Client: The target is a lipocalin-like domain-containing protein from Undibacterium, possibly just one domain of it. Its sequence is: MRIALIYAAYFATISMLTLGDLSAQVLTQTNKDLGNGYRFQESKQINVSGRWHSDRSFKFLYFEKRHLCQCTEFSISPSGQYAVYQMTGSKEIASFRRDKNTVTVHSKLPLGKLKQVTWGKIEKNVELEIQTNSAGDETTLVKRRLKLP

The starting design, a 92-residue helical minibinder, is: GRVTEEDLELLREEIRDYQRKYDRVPPDDPASREFKRQLRSLIRQLRAIYRKYKRNPDLDPEEFDREVKEIVDAYDDYQIEYLRKQMDKALQ

Computed backbone of the complex, before any changes:
């Protein structure tokens, strides 16, 4: 009873998906208010037992009730007017504009891992650092400047 | 190395767990139906791996583990996205 009550606040969804294998993994969920209407949610999967299971972390960015991404990386401009993020899976980089409630996918960027976002004084001007891989496992940082729509 | 009967039995247990999960998800909304389609696909892939290594257990056991882990990782991605959608729906 006590353990179930403690887990109910953080593990409300575990019982829906772990029926019959509850001992395999535990999901925890935390939420952080980032200000300006943005919220960061992290769900951690902790492998309790199992040969092929691993610890996983799933990161979600929201603006108010709108789910923006499951993200590998994100940055919110100082005023909150823009967010730039990289989506898990597709690795596409997108931006969100708050006052228009619009998302733009930036498809002409190099493939790679978004490492840093530097916001200009005029926040629609942004510089992205993307870590790319070569065939020889050598990595490089590539800088790209964007004017967000 | 080789893939042992114990290794294959663990995989069979994993498949049975996913089948139970599939059976317990009601097809009441589009997200649940999509998750069930995803589960069915993963179960088929795991069964194919089981047959492959049951017939040829002298194949590389590290490759066996990588093949299974890739599917388990995909399940985790689908599960967490499904949970997120169900939580968002409940909070509406």
């Amino acid at each position: 009873m006590r353990i179930a009550l403690i887990y109910a606040a953080y593990f409300a969804t575990i019982s829906m998906l772990t029926l019959g294998d509850l001992s395999a993994q535990v999901l925890t969920q935390t939420n952080k208010d980032l200000g300006n209407g943005y919220r960061f949610q992290e769900s951690k999967q902790i492998n309790v037992s199992g040969r092929w299971h691993s610890d996983r972390s799933f990161k979600f960015l929201y603006f108010e009730k709108r789910h923006l991404c499951q993200c590998t990386e994100f940055s919110i401009s100082p005023s909150g007017q823009y967010a730039v993020y990289q989506m898990t899976g597709s690795k596409e980089i997108a931006s969100f504009r708050r006052d228009k409630n619009t998302v733009t996918v930036h498809s002409k960027l190099p493939l790679g891992k978004l490492k840093q976002v530097t916001w200009g004084k005029i926040e629609k001007n942004v510089e992205l650092e993307i870590q790319t891989n070569s065939a020889g496992d050598e990595t490089t940082l590539v800088k790209r400047r964007l004017k967000l729509p | 190395g080789r893939v042992t009967e114990e290794d294959l039995e663990l995989l069979r247990e994993e498949i049975r767990d996913y089948q139970r999960k599939y059976d317990r998800v009601p097809p009441d909304d589009p997200a649940s139906r999509e998750f069930k389609r995803q589960l069915r696909s993963l179960i088929r892939q795991l069964r194919a791996i089981y047959r492959k290594y049951k017939r040829n257990p002298d194949l590389d056991p590290e490759e066996f583990d990588r093949e299974v882990k890739e599917i388990v990782d995909a399940y985790d991605d689908y599960q967490i996205e499904y949970l997120r959608k169900q939580m968002d729906k409940a909070l509406q």

Where does it sit?

Consultant: Mostly its third helix lies across the target's loop at R51 to S54 and strand residues including R56, F58 and F60, with further contacts around the target's L17. All structures and binding effects here are computed, not measured.

Client: What happens with D76S and I80A?

Consultant: Binder D76 forms a salt bridge with target R56 and a hydrogen bond with Q45, while I80 rests against L27, S43, F58 and F60. The variant ranks far lower than the start and has no reliable placement. Losing charge and hydrophobic bulk together may be too much, though their effects cannot be separated here.

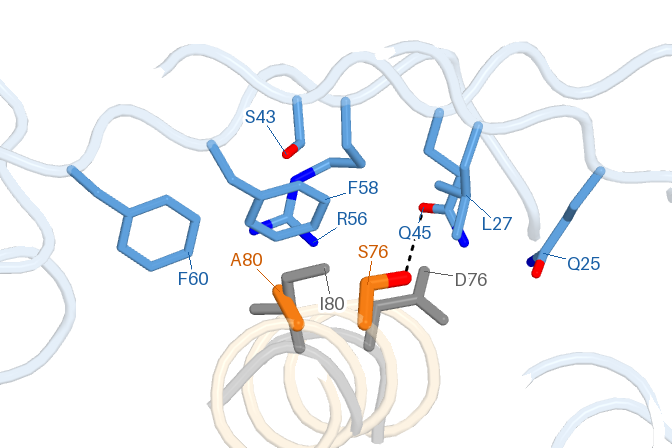
D76S and I80A near target Q45, R56, F58 and F60, with old side chains gray, new ones orange and target residues blue. The close-ups each come from a single predicted structure, whose polar contacts are dashed; a bond that most other predictions lack is treated as absent in the text.

Client: And L10E with K21M?

Consultant: Binder L10 touches target W52, and K21 meets target L17 and pairs with D21. Computed binding goes down sharply, leaving the pose uncertain. Glutamate probably suits the tryptophan ring poorly, and methionine cannot form a salt bridge.

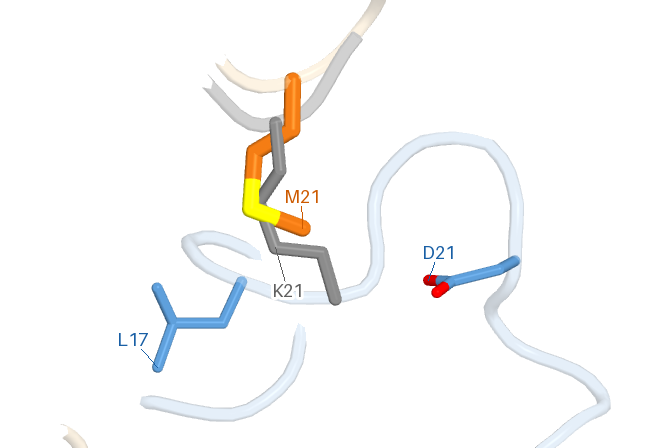
K21M near target L17 and D21, with the variant laid onto the earlier design's pose.

Client: What about Y22L and D77E?

Consultant: Binder Y22 has no stable target contact, and D77 pairs with target R56. The pair is predicted to weaken binding, and no dependable pose emerges. Glutamate keeps the charge but may reach too far, or losing the tyrosine may disturb the binder itself.

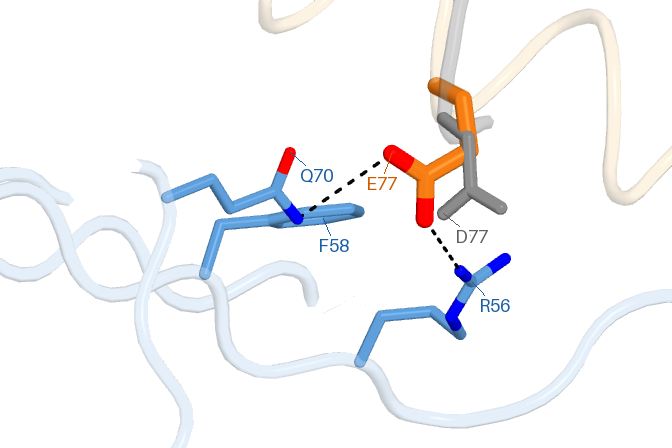
D77E near target R56, F58 and Q70.

Client: How do Q79L and L83M fare?

Consultant: Both original residues touch target L17, and binder L83 also reaches T13. The predicted effect is strongly negative. With the placement unresolved, contacts offer no explanation, and the starting sequence remains the working design.

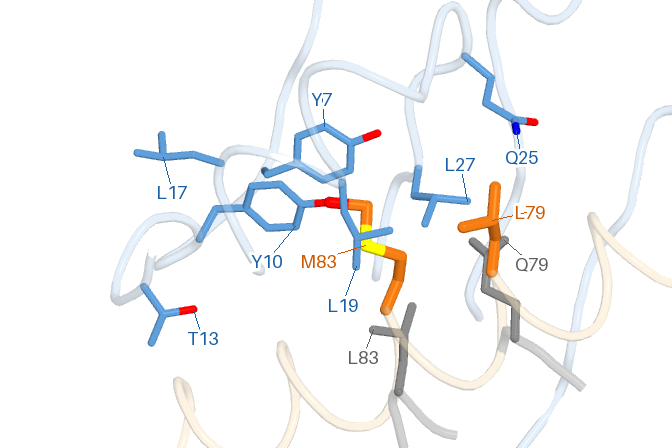
Q79L and L83M near target residues including T13, L17 and L19.

Client: Suppose I80A comes with M87Q.

Consultant: Binder I80 lies among target L27, S43, F58 and F60, and M87 touches T13. This variant is predicted to strengthen binding greatly and becomes the working design. A80 touches only F58, and Q87 hydrogen-bonds to target Q29. Binder D73 now rests against R56, D76 gives up Q45 and meets F58, and D77 gains a backbone hydrogen bond with Q70. Alanine may let the helix settle differently while glutamine finds a polar partner. Neither earns the credit alone, and I80A also appears in the much lower-ranked variant with D76S.

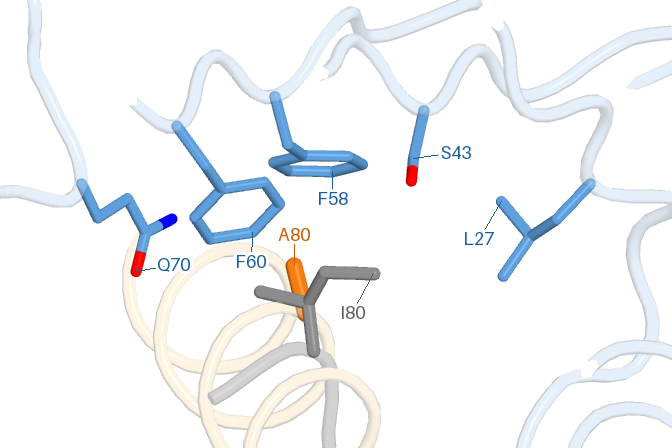
I80A near target L27, S43, F58, F60 and Q70.

Client: On that design, what do K21M and P26K do?

Consultant: Neither binder K21 nor the loop residue P26 holds a steady target contact in this design. Still, the variant ranks far lower, with no trustworthy pose. Lost contacts cannot account for that; perhaps the proline helps shape the binder's loop.

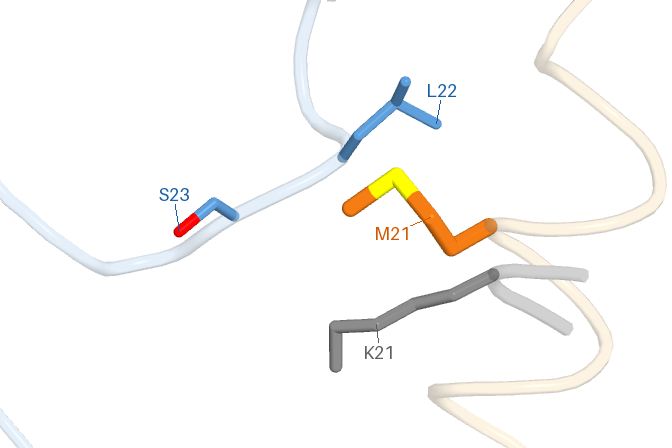
K21M near target L22 and S23.

Client: And V25T with D76S?

Consultant: Binder V25 makes no lasting target contact, while D76 pairs with target R56 and touches F58. The substitutions are predicted to impair binding severely. T25 stays out of the interface. S76 touches R56 and F58 and hydrogen-bonds to Q45, but the salt bridge is gone. Binder D77 also loses its bond with Q70, and binder D17 comes near the like-charged target D21. Both D76S variants fall far, which suggests the negative charge matters here.

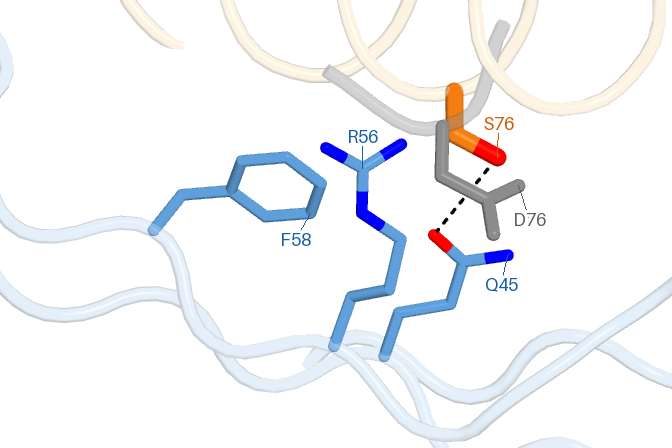
D76S near target Q45, R56 and F58.

Client: What comes of F64W and Y82F?

Consultant: Binder F64 sits against target W52, and Y82 now lacks a steady partner. Computed binding goes down. W64 still meets W52 and F82 reaches target L19, but binder D73 no longer nestles against R56. The larger ring may shift the helix, though either substitution could be responsible.

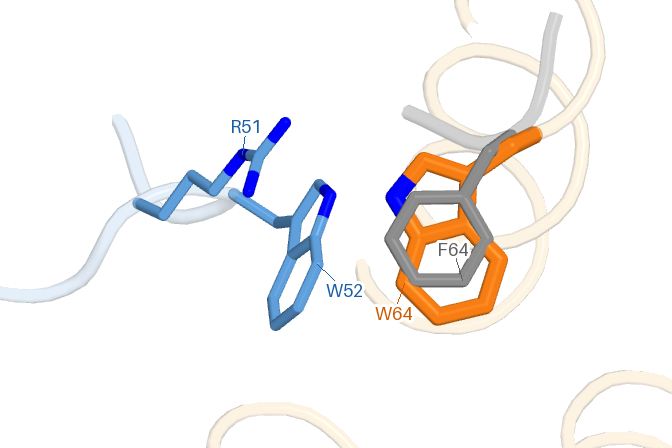
F64W near target R51 and W52.

Client: How about D65S and D73N?

Consultant: Binder D65 pairs with target R51 and hydrogen-bonds to W52. D73 lies against R56, with a salt bridge and a backbone hydrogen bond. The predicted effect is large and negative. S65 only grazes W52, and N73 only grazes S54 and R56. Binder D76 trades its R56 salt bridge for a bond to Q45, D77 loses Q70, and E14 loses close contact with H53. Removing both acids plausibly loosens the hold on the target's arginines.

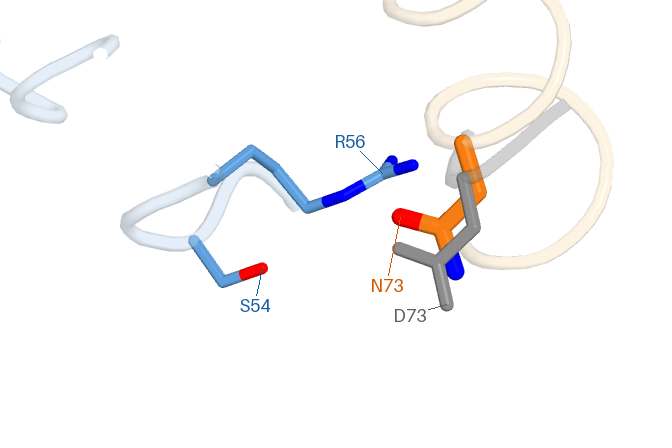
D73N near target S54 and R56.

Client: And V68Y with D73E?

Consultant: Binder V68 touches target W52, and D73 has those same links to R56. The variant ranks far below the working design and cannot be placed with confidence. Tyrosine may crowd the tryptophan, and the longer acid may fit R56 poorly.

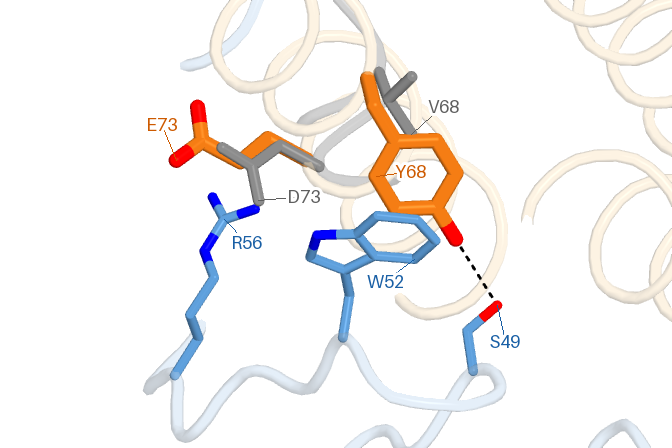
V68Y and D73E near target S49, W52 and R56.

Client: What do R84E and L91I do?

Consultant: Binder R84 lies along target F60, Y62 and H67, hydrogen-bonding to the latter two, while L91 has no steady partner. They are predicted to weaken binding. E84 keeps F60 and Y62 and adds a hydrogen bond to Q41, but loses H67, and binder D77 loses Q70. I91 stays uninvolved. Arginine's length and flat, positive tip probably suit this aromatic patch better.

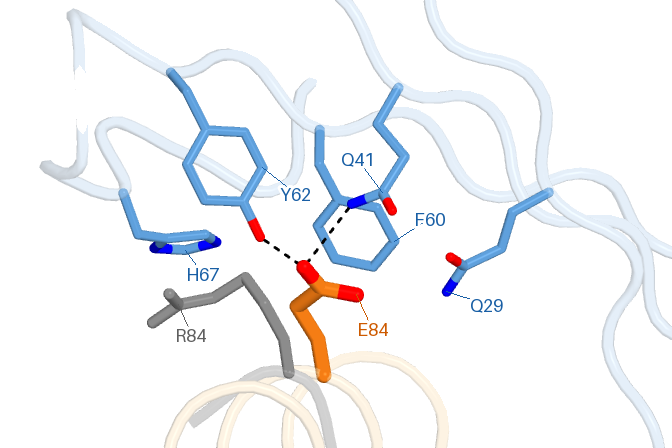
R84E near target Q29, Q41, F60, Y62 and H67.

Client: What if D73N is paired with Q86N?

Consultant: Binder D73 holds target R56 by charge, close contact and a backbone hydrogen bond, and Q86 has no stable contact. Computed binding is essentially unchanged, so the working design stays. N73 keeps the backbone bond and replaces the salt bridge with a hydrogen bond, while N86 gains no partner. Charge at 73 thus seems dispensable, which points to D65S, alone or in combination, as the cause of the earlier drop with D73N.

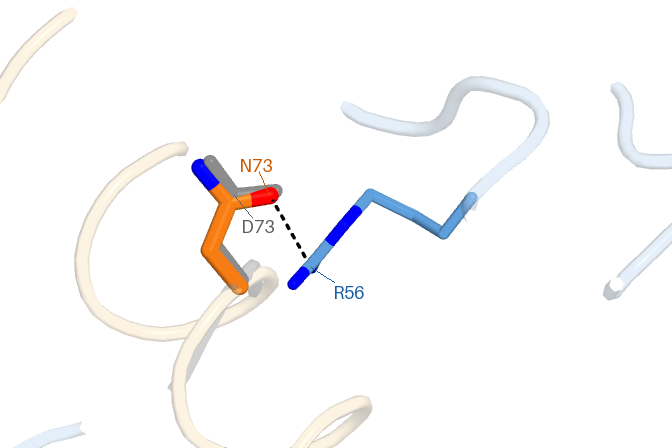
D73N beside target R56.

Client: And K21L with Y75M?

Consultant: Neither binder K21 nor Y75 engages the target steadily. The pair is predicted to impair binding greatly, and the pose becomes unreliable. Contacts do not explain it. Every variant replacing K21 with a hydrophobic residue ranks far lower, but each carries another substitution too.

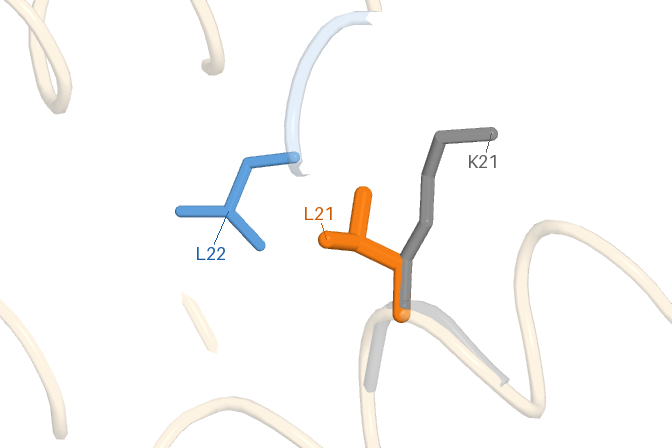
K21L near target L22, with the variant laid onto the earlier design's pose.

Client: How do V68I and Q86M compare?

Consultant: Binder V68 rests on target W52, and Q86 has no regular partner. This variant ranks lower. I68 still touches W52, M86 finds no steady contact, and close packing against target R56 passes from binder D73 to D76. Together with the V68Y result, that hints at little spare room beside the tryptophan.

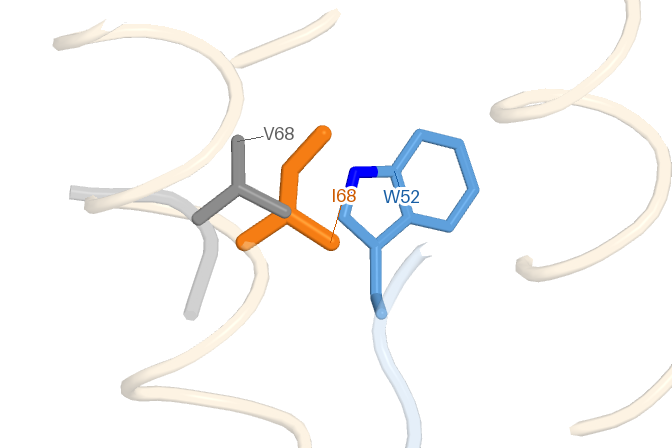
V68I beside target W52.

Client: What about E81D and Y82F?

Consultant: Binder E81 only brushes target F60, H67 and Q70, and Y82 has no steady contact. The pair is predicted to improve binding and is carried forward. D81 brushes the same residues, F82 has no steady partner, and binder R84 loses its hydrogen bond to Y62, so the contacts do not explain the gain. Y82F also appears in the lower-ranked F64W variant, so it is no guarantee of improvement.

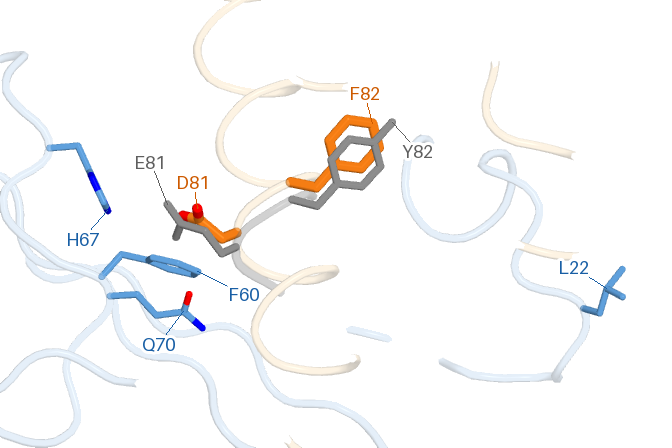
E81D and Y82F near target L22, F60, H67 and Q70.

Client: And D76P with L91F?

Consultant: Binder D76 pairs with target R56 and touches F58, while L91 has no lasting contact. Computed binding goes down steeply, with no credible pose. Proline removes the charge and probably distorts the main binding helix, although L91F may contribute.

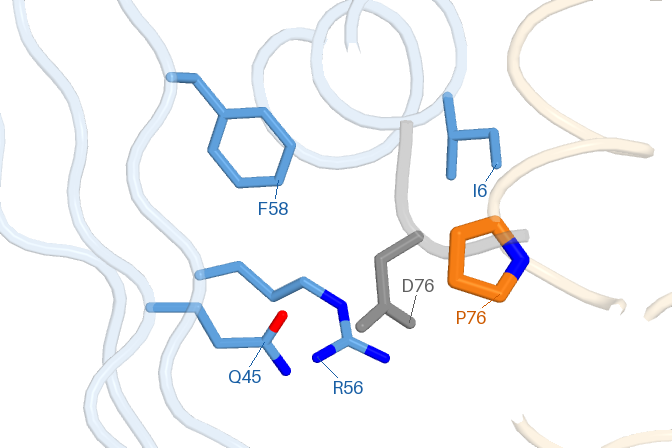
D76P near target I6, Q45, R56 and F58.

Client: Which design is best overall?

Consultant: The one carrying I80A, E81D, Y82F and M87Q. It ranks far higher than the start, and its predicted interface is confident. Its sequence is: GRVTEEDLELLREEIRDYQRKYDRVPPDDPASREFKRQLRSLIRQLRAIYRKYKRNPDLDPEEFDREVKEIVDAYDDYQADFLRKQQDKALQ

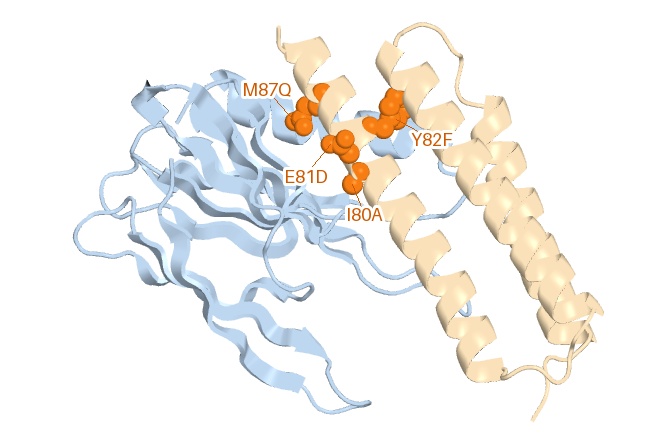
The final complex, with the target pale blue, the binder pale orange and side chains that differ from the start as orange spheres.

Client: So what does this target want from a binder?

Consultant: The predictions favor a helix that presents acids to the target's arginines and modest hydrophobic groups to its rings. Binder D7 and D65 pair with target R51, while D73, D76 and D77 gather around R56. Aspartate looks most valuable at 65 and 76, and position 73 can accept asparagine. Binder L10, F64, V68 and V72 surround target W52, with E14 and K69 hydrogen-bonding to H53 and S54.

Farther along, the predictions favor alanine at 80 against target F58 together with glutamine at 87 facing Q29, arginine at 84 across F60, Y62 and H67, and aspartate at 88 bonding to Y62. D81 with F82 is favored too, for unclear reasons.

Since the substitutions all come in pairs, the cautions are inferences. The predictions argue against extra bulk or charge beside target W52, longer acids facing R56, removing the acid at binder 65 or 76, reversing the charge at 84, proline within the binding helix, and hydrophobic replacements for K21.